The binder covered a patch of adenine phosphoribosyltransferase from Pelagibacter ubique made mostly of loops, with contributions from strands and helices. This surface mixed aromatic and aliphatic side chains with charges of both signs. The binder, a 64-residue miniprotein, lay across it with two helices.

Target sequence: MNLKDYIRSIPDYPKKGILFRDITTLIKDADAFEECINQIIERSKNYKIDKIAAIESRGFVFASAVSYLLKKPFIMFRKKNKLPAETHSVDFELEYGTATIEVHKDSIDKDDSVLIIDDLIATGGTAEAAAKLVEMSNAKIAAFVFAINLFDLGGSDNLVKKGYKVENLMDFPGH

Starting binder sequence: QQFSPDMTEEEFLNFLDGLMEMFKRRREAVRRKYGNSKEGKKLVRALRLRVMAIIMDLLLDYYF

Predicted structure:
């Protein structure tokens, strides 16, 4: 099975000149989704993992299945003001705006090794912010796993240059 | 103008248009300064990749 065959590429969405990589066609196919999860699990065998974290909302789809199968706790990173208890918070710069992600202070313990899962990486800014949330709890990043890597947009390469381990299931050009 | 996830879709699509136009003008300025040189072509490609990366981040934050 080639997972890339299950990714729908939508030209000119939402505007002319943008090429969007749609993962919903993979998720809706039960065999392709199972294979995707199995590949994430296989990549994760290279690392010690105490907890699995994901960034809302599409990362949750993959992380919940992996968490269930590996029997590891699942930790949610959410956008600002979505979590009901005390949080660590990281603001990060989008070039033409700012964004925030948060995690509950009691989710990650000192010296935990955390696998961070997401569906797609472009610039890597959100992924770096997620790493900072883990590090604020005095824990470490075991690895990042991305289903889709927009390889020419630089995010995965930037994470590797910063010393992170990165696993990418599918490489696509971003343009 | 600043991105906000609370924008209407019309406002968001107009924001993307403005962003794409600004980077187009930056690429045109590079072409005027460097012509078809190897350095100029490299800079134009870098600007095109940068705007696409920024747009992808914004799309993911706004829609998904």
């Amino acid at each position: 099975m080639n997972l890339k065959d299950y990714i729908r590429s939508i030209p000119d969405y939402p505007k002319k000149g943008i090429l969007f990589r749609d993962i919903t066609t993979l998720i809706k196919d039960a065999d392709a989704f199972e294979e995707c999860i199995n590949q994430i699990i296989e990549r994760s065998k290279n690392y010690k993992i105490d907890k699995i974290a994901a960034i809302e909302s599409r990362g949750f789809v993959f992380a919940s299945a992996v968490s269930y199968l590996l029997k590891k706790p699942f930790i949610m990173f959410r956008k600002k003001n979505k979590l009901p208890a005390e949080t660590h918070s990281v603001d990060f710069e989008l070039e033409y705006g700012t964004a925030t992600i948060e995690v509950h202070k009691d989710s990650i313990d000192k010296d935990d090794s955390v696998l961070i899962i997401d569906d797609l990486i472009a610039t890597g800014g959100t992924a770096e912010a997620a790493a900072k949330l883990v590090e604020m709890s005095n824990a470490k990043i075991a690895a990042f796993v991305f289903a889709i890597n927009l390889f020419d947009l630089g995010g995965s390469d930037n994470l590797v240059k910063k010393g992170y381990k990165v696993e990418n299931l599918m490489d696509f050009p971003g343009h | 103008q600043q991105f906000s996830p609370d924008m209407t879709e019309e406002e968001f699509l107009n924001f993307l248009d403005g962003l794409m136009e600004m980077f187009k003008r930056r690429r045109e300025a590079v072409r005027r300064k460097y012509g078809n040189s190897k350095e100029g072509k490299k800079l134009v490609r870098a600007l095109r990749l940068r705007v696409m990366a920024i747009i992808m981040d914004l799309l993911l934050d706004y829609y998904f």

All structures and binding effects were computed with a model, and none was measured. Each variant made two replacements in the running best, so its outcome belonged to the pair.

## Variant 1: M56I and L60R

Consider M56I with L60R, both in the second helix. Relative to the start, predicted affinity rose greatly. Ile56 kept methionine's contacts with target Ala122 and Leu150. Leu60 had only grazed the target, whereas Arg60 formed salt bridges with its Asp118 and Asp119 and a hydrogen bond to its Leu120 backbone. These bonds may have outweighed repulsion from nearby target Arg58. Both replacements were carried forward.

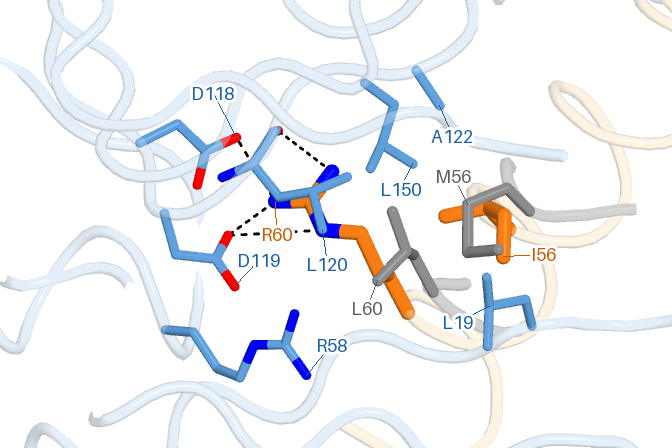
M56I and L60R near target Arg58, Asp118, Asp119, Ala122 and Leu150, with old side chains gray, new ones orange and target residues blue. These views use one predicted model apiece and draw its polar contacts as dashes; the description keeps to bonds found in a majority of the models.

## Variant 2: L13E and Y63M

When L13E and Y63M were introduced, the computed verdict was essentially no change. In the first helix, Glu13 traded leucine's packing against target Pro14 and Lys15 for a salt bridge to that lysine. Binder Leu16 took up both packing contacts, perhaps compensating. Position 63, late in the second helix, only brushed target Tyr13 with either side chain. The running best stood.

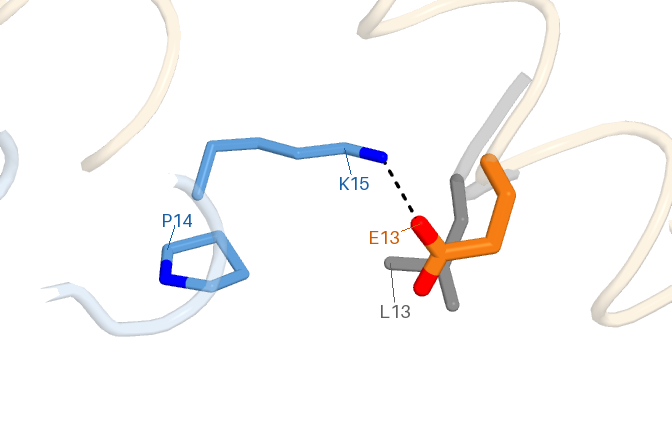
L13E beside target Pro14 and Lys15.

## Variant 3: I56L and R60K

Introduced into the running best, I56L and R60K produced a large loss in predicted binding. Leu56 merely skimmed target Ala122 and Leu150, where isoleucine had rested. Lys60 kept both salt bridges but lost the packing against target Arg58 and Leu120 and the backbone hydrogen bond. Preserving hydrophobicity and charge was apparently insufficient when shape changed. Neither replacement was kept.

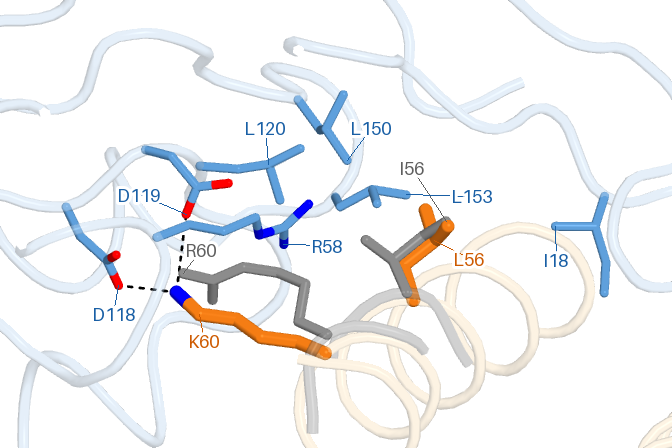
R60K and I56L among target Asp118, Asp119, Leu120 and Leu150.

## Variant 4: R48D and R50E

The pair R48D and R50E was worth a look, because it severely impaired predicted binding. In the second helix, Arg48 had made no lasting target contact, while Arg50 had formed a salt bridge with target Glu95. An acid at position 50 might repel that glutamate, but the variant could not be placed reliably on the target, leaving this explanation uncertain. The pair was discarded.

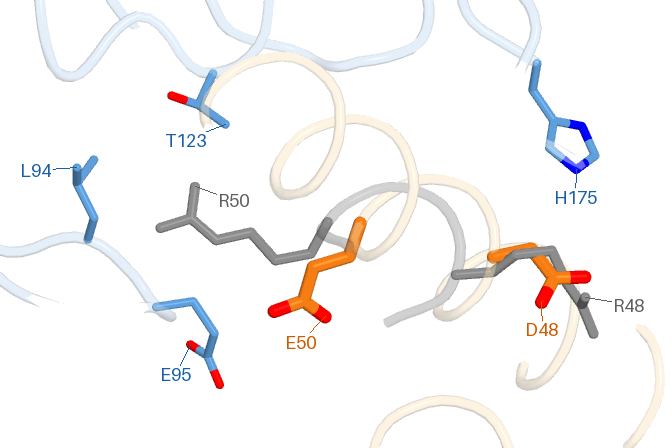
R50E and R48D with target Glu95, Thr123 and His175.

## Variant 5: L59A and R60N

With L59A and R60N, the binder's modelled hold tightened. Ala59, in the second helix, still touched target Pro14 and Phe20 despite its smaller size. Asn60 gave up the salt bridges, lay against target Phe20 and Arg58, and made a backbone hydrogen bond to the latter. Binder Leu16 and Met20 also gained contacts with target Lys15. Relief of charge repulsion and closer seating of the first helix could both have helped. This became the running best.

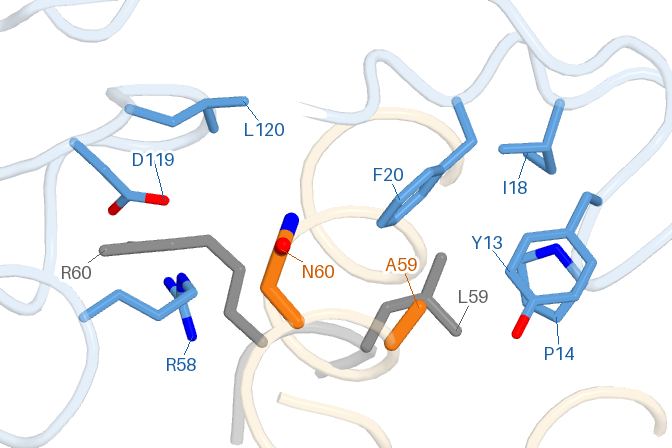
R60N and L59A near target Pro14, Phe20 and Arg58.

## Variant 6: R50Y and N60A

Following R50Y and N60A, the complex was predicted to be far less stable. Tyrosine lacked the charge with which Arg50 had paired with target Glu95, and alanine offered less surface than Asn60 to target Phe20 and Arg58. No trustworthy arrangement of the complex emerged, so these reasons remained conjecture. The running best was retained.

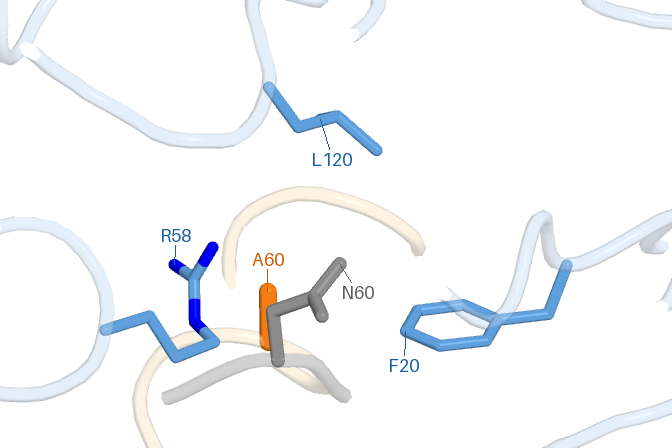
N60A with target Phe20, Arg58 and Leu120.

## Variant 7: L49Y and R50Q

Consider L49Y with R50Q, neighbors in the second helix. Relative to the running best, predicted affinity fell. Tyr49 preserved leucine's contacts with target Leu153 and His175 and added a hydrogen bond to the histidine. Neutral Gln50 scarcely reached target Glu95, which paired with binder Arg26 instead. The new bonds seemingly did not make up for the Arg50 interactions, and the variant was dropped.

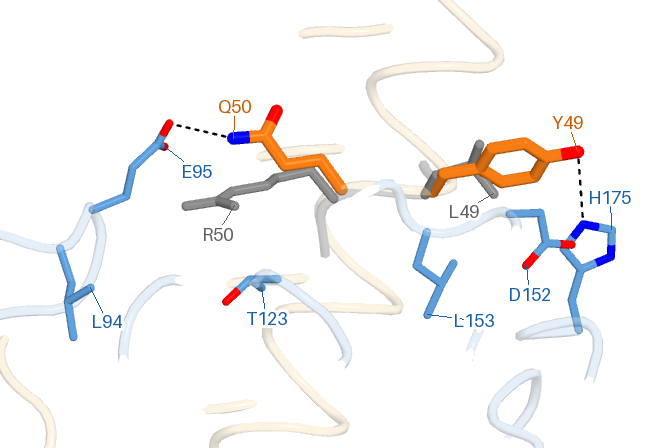
L49Y and R50Q near target Glu95, Leu153 and His175.

## Variant 8: L19I and R45E

When L19I and R45E were introduced, predicted binding stayed about level. In the first helix, Ile19 lay against target Tyr96 as leucine had. In the second, Arg45 had only brushed target His175, and Glu45 found no regular partner, so the charge reversal probably had little to disrupt. Neither replacement was carried forward.

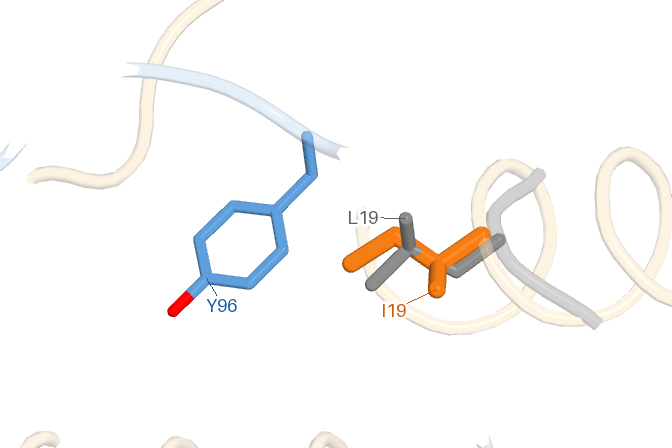
L19I beside target Tyr96.

## Variant 9: A53S and A59I

Introduced into the running best, A53S and A59I produced a large loss in computed binding. Ala53, in the second helix, had nestled against target Ala122, Thr123 and Leu153, but serine kept only the last contact. Ile59 still touched target Pro14 while exchanging Phe20 for Ile18. A hydroxyl in a snug site and a bulkier branched side chain could each have disturbed the seating of the helix. Both alanines stayed.

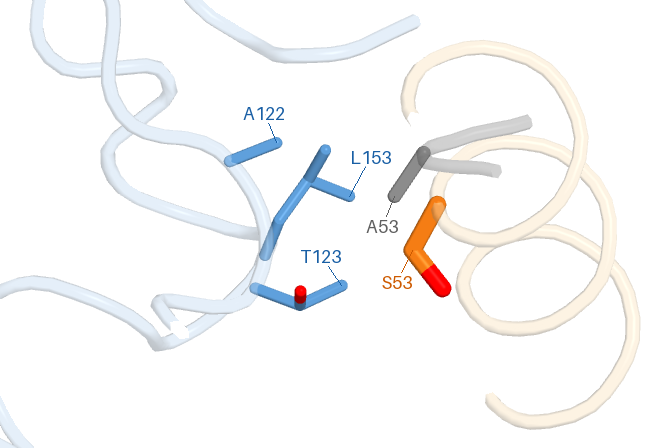
A53S among target Ala122, Thr123 and Leu153.

## Variant 10: L19Y and L49A

The combination of L19Y and L49A merited a look, because it greatly weakened predicted binding. Tyr19 left target Tyr96 to touch and hydrogen-bond with neighboring Glu95. Ala49 lost leucine's packing against target Leu153 and His175, presumably through lack of reach. Nonpolar contact thus diminished on both helices, a plausible cost that one new hydrogen bond might not repay. The pair was set aside.

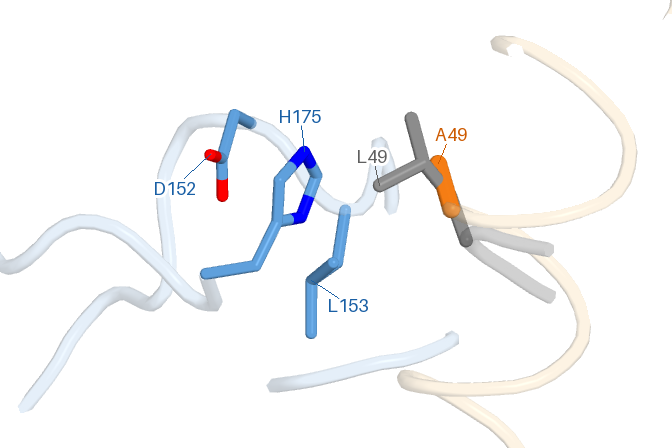
L49A near target Asp152, Leu153 and His175.

## Variant 11: L49F and I54L

With L49F and I54L, the modelled hold was about the same. Phe49 covered target Leu153 and His175 as leucine had. Further along the second helix, Leu54 retained contacts with target Glu95 and Tyr96 and added Thr123. Both sites appeared to tolerate another sizable hydrophobic side chain. The running best did not change.

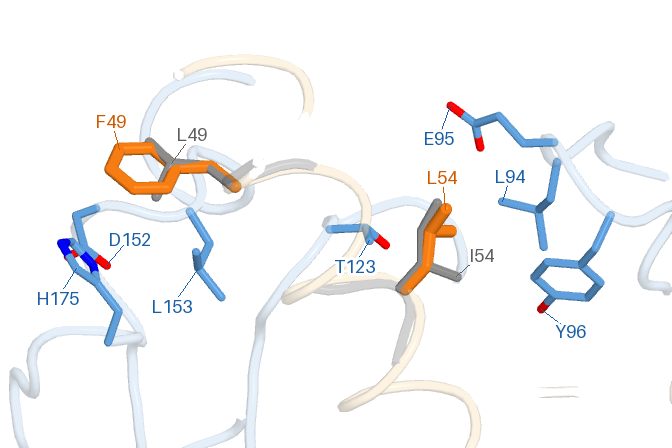
I54L and L49F with target Glu95, Tyr96, Thr123, Leu153 and His175.

## Variant 12: R50K and F64W

Following R50K and F64W, the computed complex was less stable. Lys50 kept the salt bridge to target Glu95 but lost arginine's packing against that residue and Thr123. At the binder's C terminus, Trp64 stayed against target Arg58, exchanged Phe20 for Thr24 and made a backbone hydrogen bond to Ser57. Lost packing at either position might explain the decline. Neither replacement was kept.

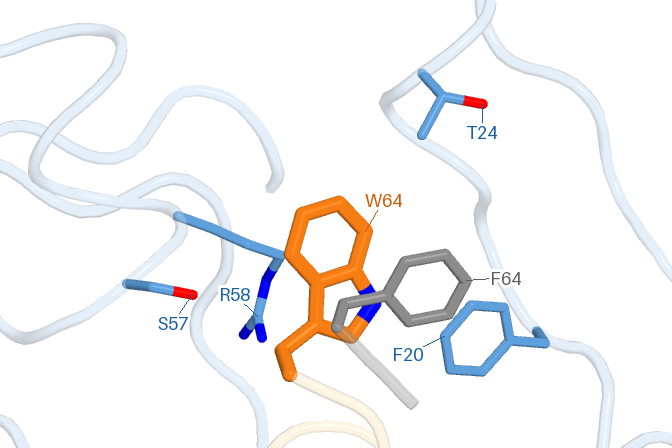
F64W among target Phe20, Thr24, Ser57 and Arg58.

## Variant 13: F15L and N60W

Consider F15L with N60W. Relative to the running best, predicted affinity dropped sharply. In the first helix, Phe15 had rested on target Tyr96, which leucine hardly reached. Trp60 kept asparagine's contacts and added target Asp22 and Ile23, but binder Leu49, Ile56 and Phe64 each lost a contact. The large indole may have displaced its helix while the aromatic pairing at position 15 disappeared. The variant was rejected.

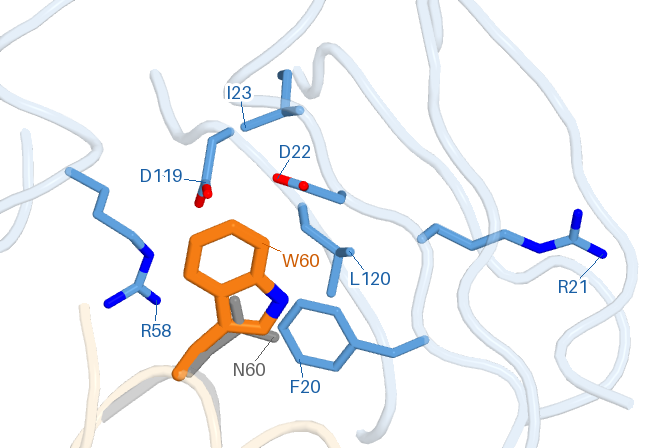
N60W near target Phe20, Asp22, Ile23 and Arg58.

## Variant 14: M52I and F64M

When M52I and F64M were introduced, the computed verdict was improvement. In the second helix, Ile52 kept methionine's contact with target Ile18 and exchanged His175 for Leu153, giving it two aliphatic partners that plausibly suited it. Flexible Met64 touched target Phe20 and Arg58 just as phenylalanine had, so the contacts revealed no advantage there. This became the running best.

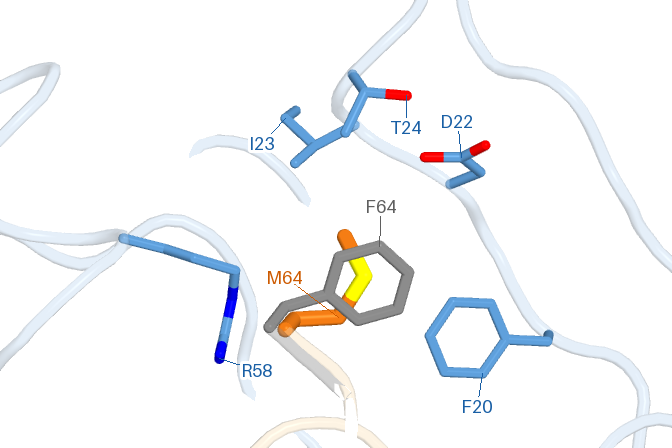
F64M beside target Phe20 and Arg58.

## Variant 15: F15A and D57P

Introduced into the running best, F15A and D57P produced a steep loss in predicted binding. Ala15 no longer reached target Tyr96. Pro57 touched target Ala122 but gave up aspartate's hydrogen bond and packing with Thr123. Proline, lacking a backbone amide hydrogen, may also have distorted the second helix, where binder Ala53 and Ile55 lost contacts. The pair was discarded.

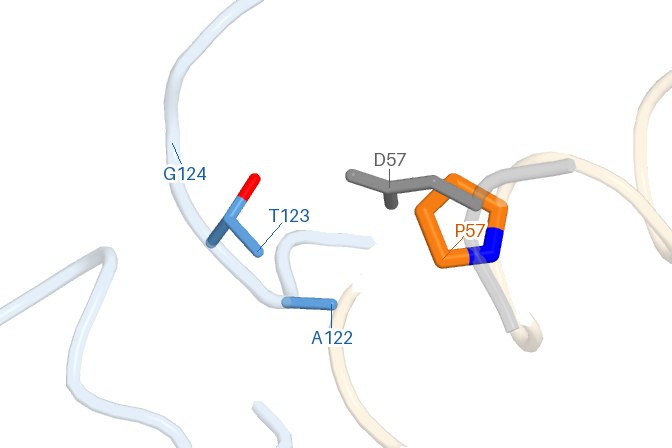
D57P near target Ala122, Thr123 and Gly124.

## Variant 16: F15A and I52V

Pairing F15A with I52V was worth examining, because it strongly impaired modelled binding. Ala15 only grazed target Tyr96, and the shorter Val52 held target Ile18 but lost Leu153. New contacts elsewhere, including a salt bridge from binder Asp6 to target Lys82, apparently could not offset the reduced hydrophobic packing. The running best stood.

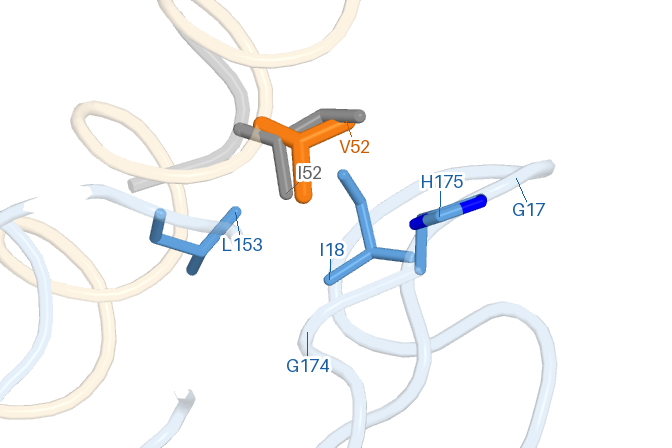
I52V with target Ile18 and Leu153.

## Variant 17: L13E and I55M

With L13E and I55M, the predicted hold loosened. Glu13 lost leucine's packing against target Lys15 and this time formed no salt bridge. In the second helix, Met55 kept isoleucine's contacts with target Pro14 and Ile18, while binder Met20 lost touch with Lys15. Thinner coverage of that target lysine may have mattered, though the contacts did not settle the cause. Neither replacement was kept.

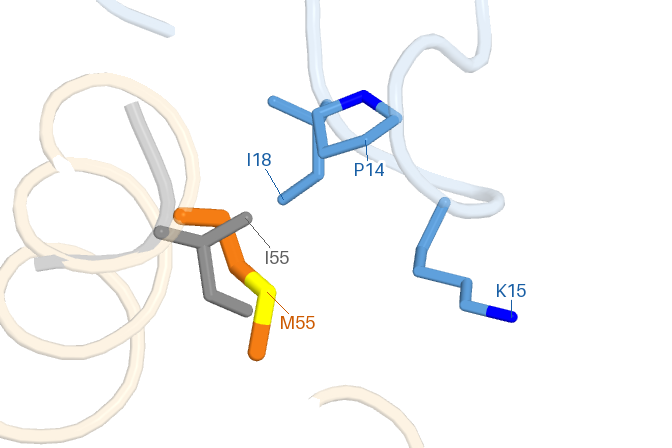
I55M near target Pro14, Lys15 and Ile18.

## The design and its interface

The overall best was variant 14, predicted to bind far better than the start. It carried M52I, M56I, L59A, L60N and F64M.

Final binder sequence: QQFSPDMTEEEFLNFLDGLMEMFKRRREAVRRKYGNSKEGKKLVRALRLRVIAIIIDLANDYYM

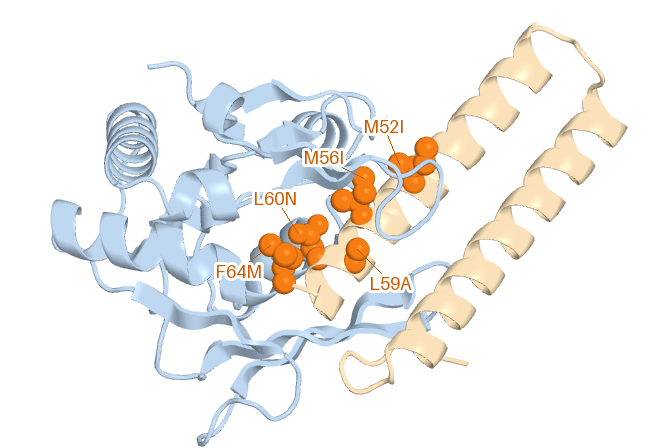
The whole final complex, with the target pale blue, the binder pale orange and side chains that differ from the start as orange spheres.

The predictions favored a second helix with a closely fitted hydrophobic face. Leucine or phenylalanine at binder position 49 covered target Leu153 and His175, while isoleucines at 52, 55 and 56 together met target Pro14, Ile18, Ala122, Leu150 and Leu153. Small alanines sat at 53 and 59. Among the polar residues, binder Arg50 paired with target Glu95, Asp57 hydrogen-bonded to target Thr123, and neutral Asn60 joined Met64 against target Phe20 and Arg58.

On the first helix, the favored arrangement placed aromatic Phe15 and an aliphatic residue at 19 against target Tyr96. Salt bridges from binder Asp17 and Asp61 to target Lys15 and Lys79, respectively, were also present, although neither aspartate was varied.

With the caution that every replacement had a partner, the predictions argued against replacing binder Arg50, even with lysine, against shrinking positions 15, 49 or 52, and against enlarging the alanines at 53 and 59. They also disfavored variants with leucine at 56, proline at 57, or lysine, alanine or tryptophan at 60.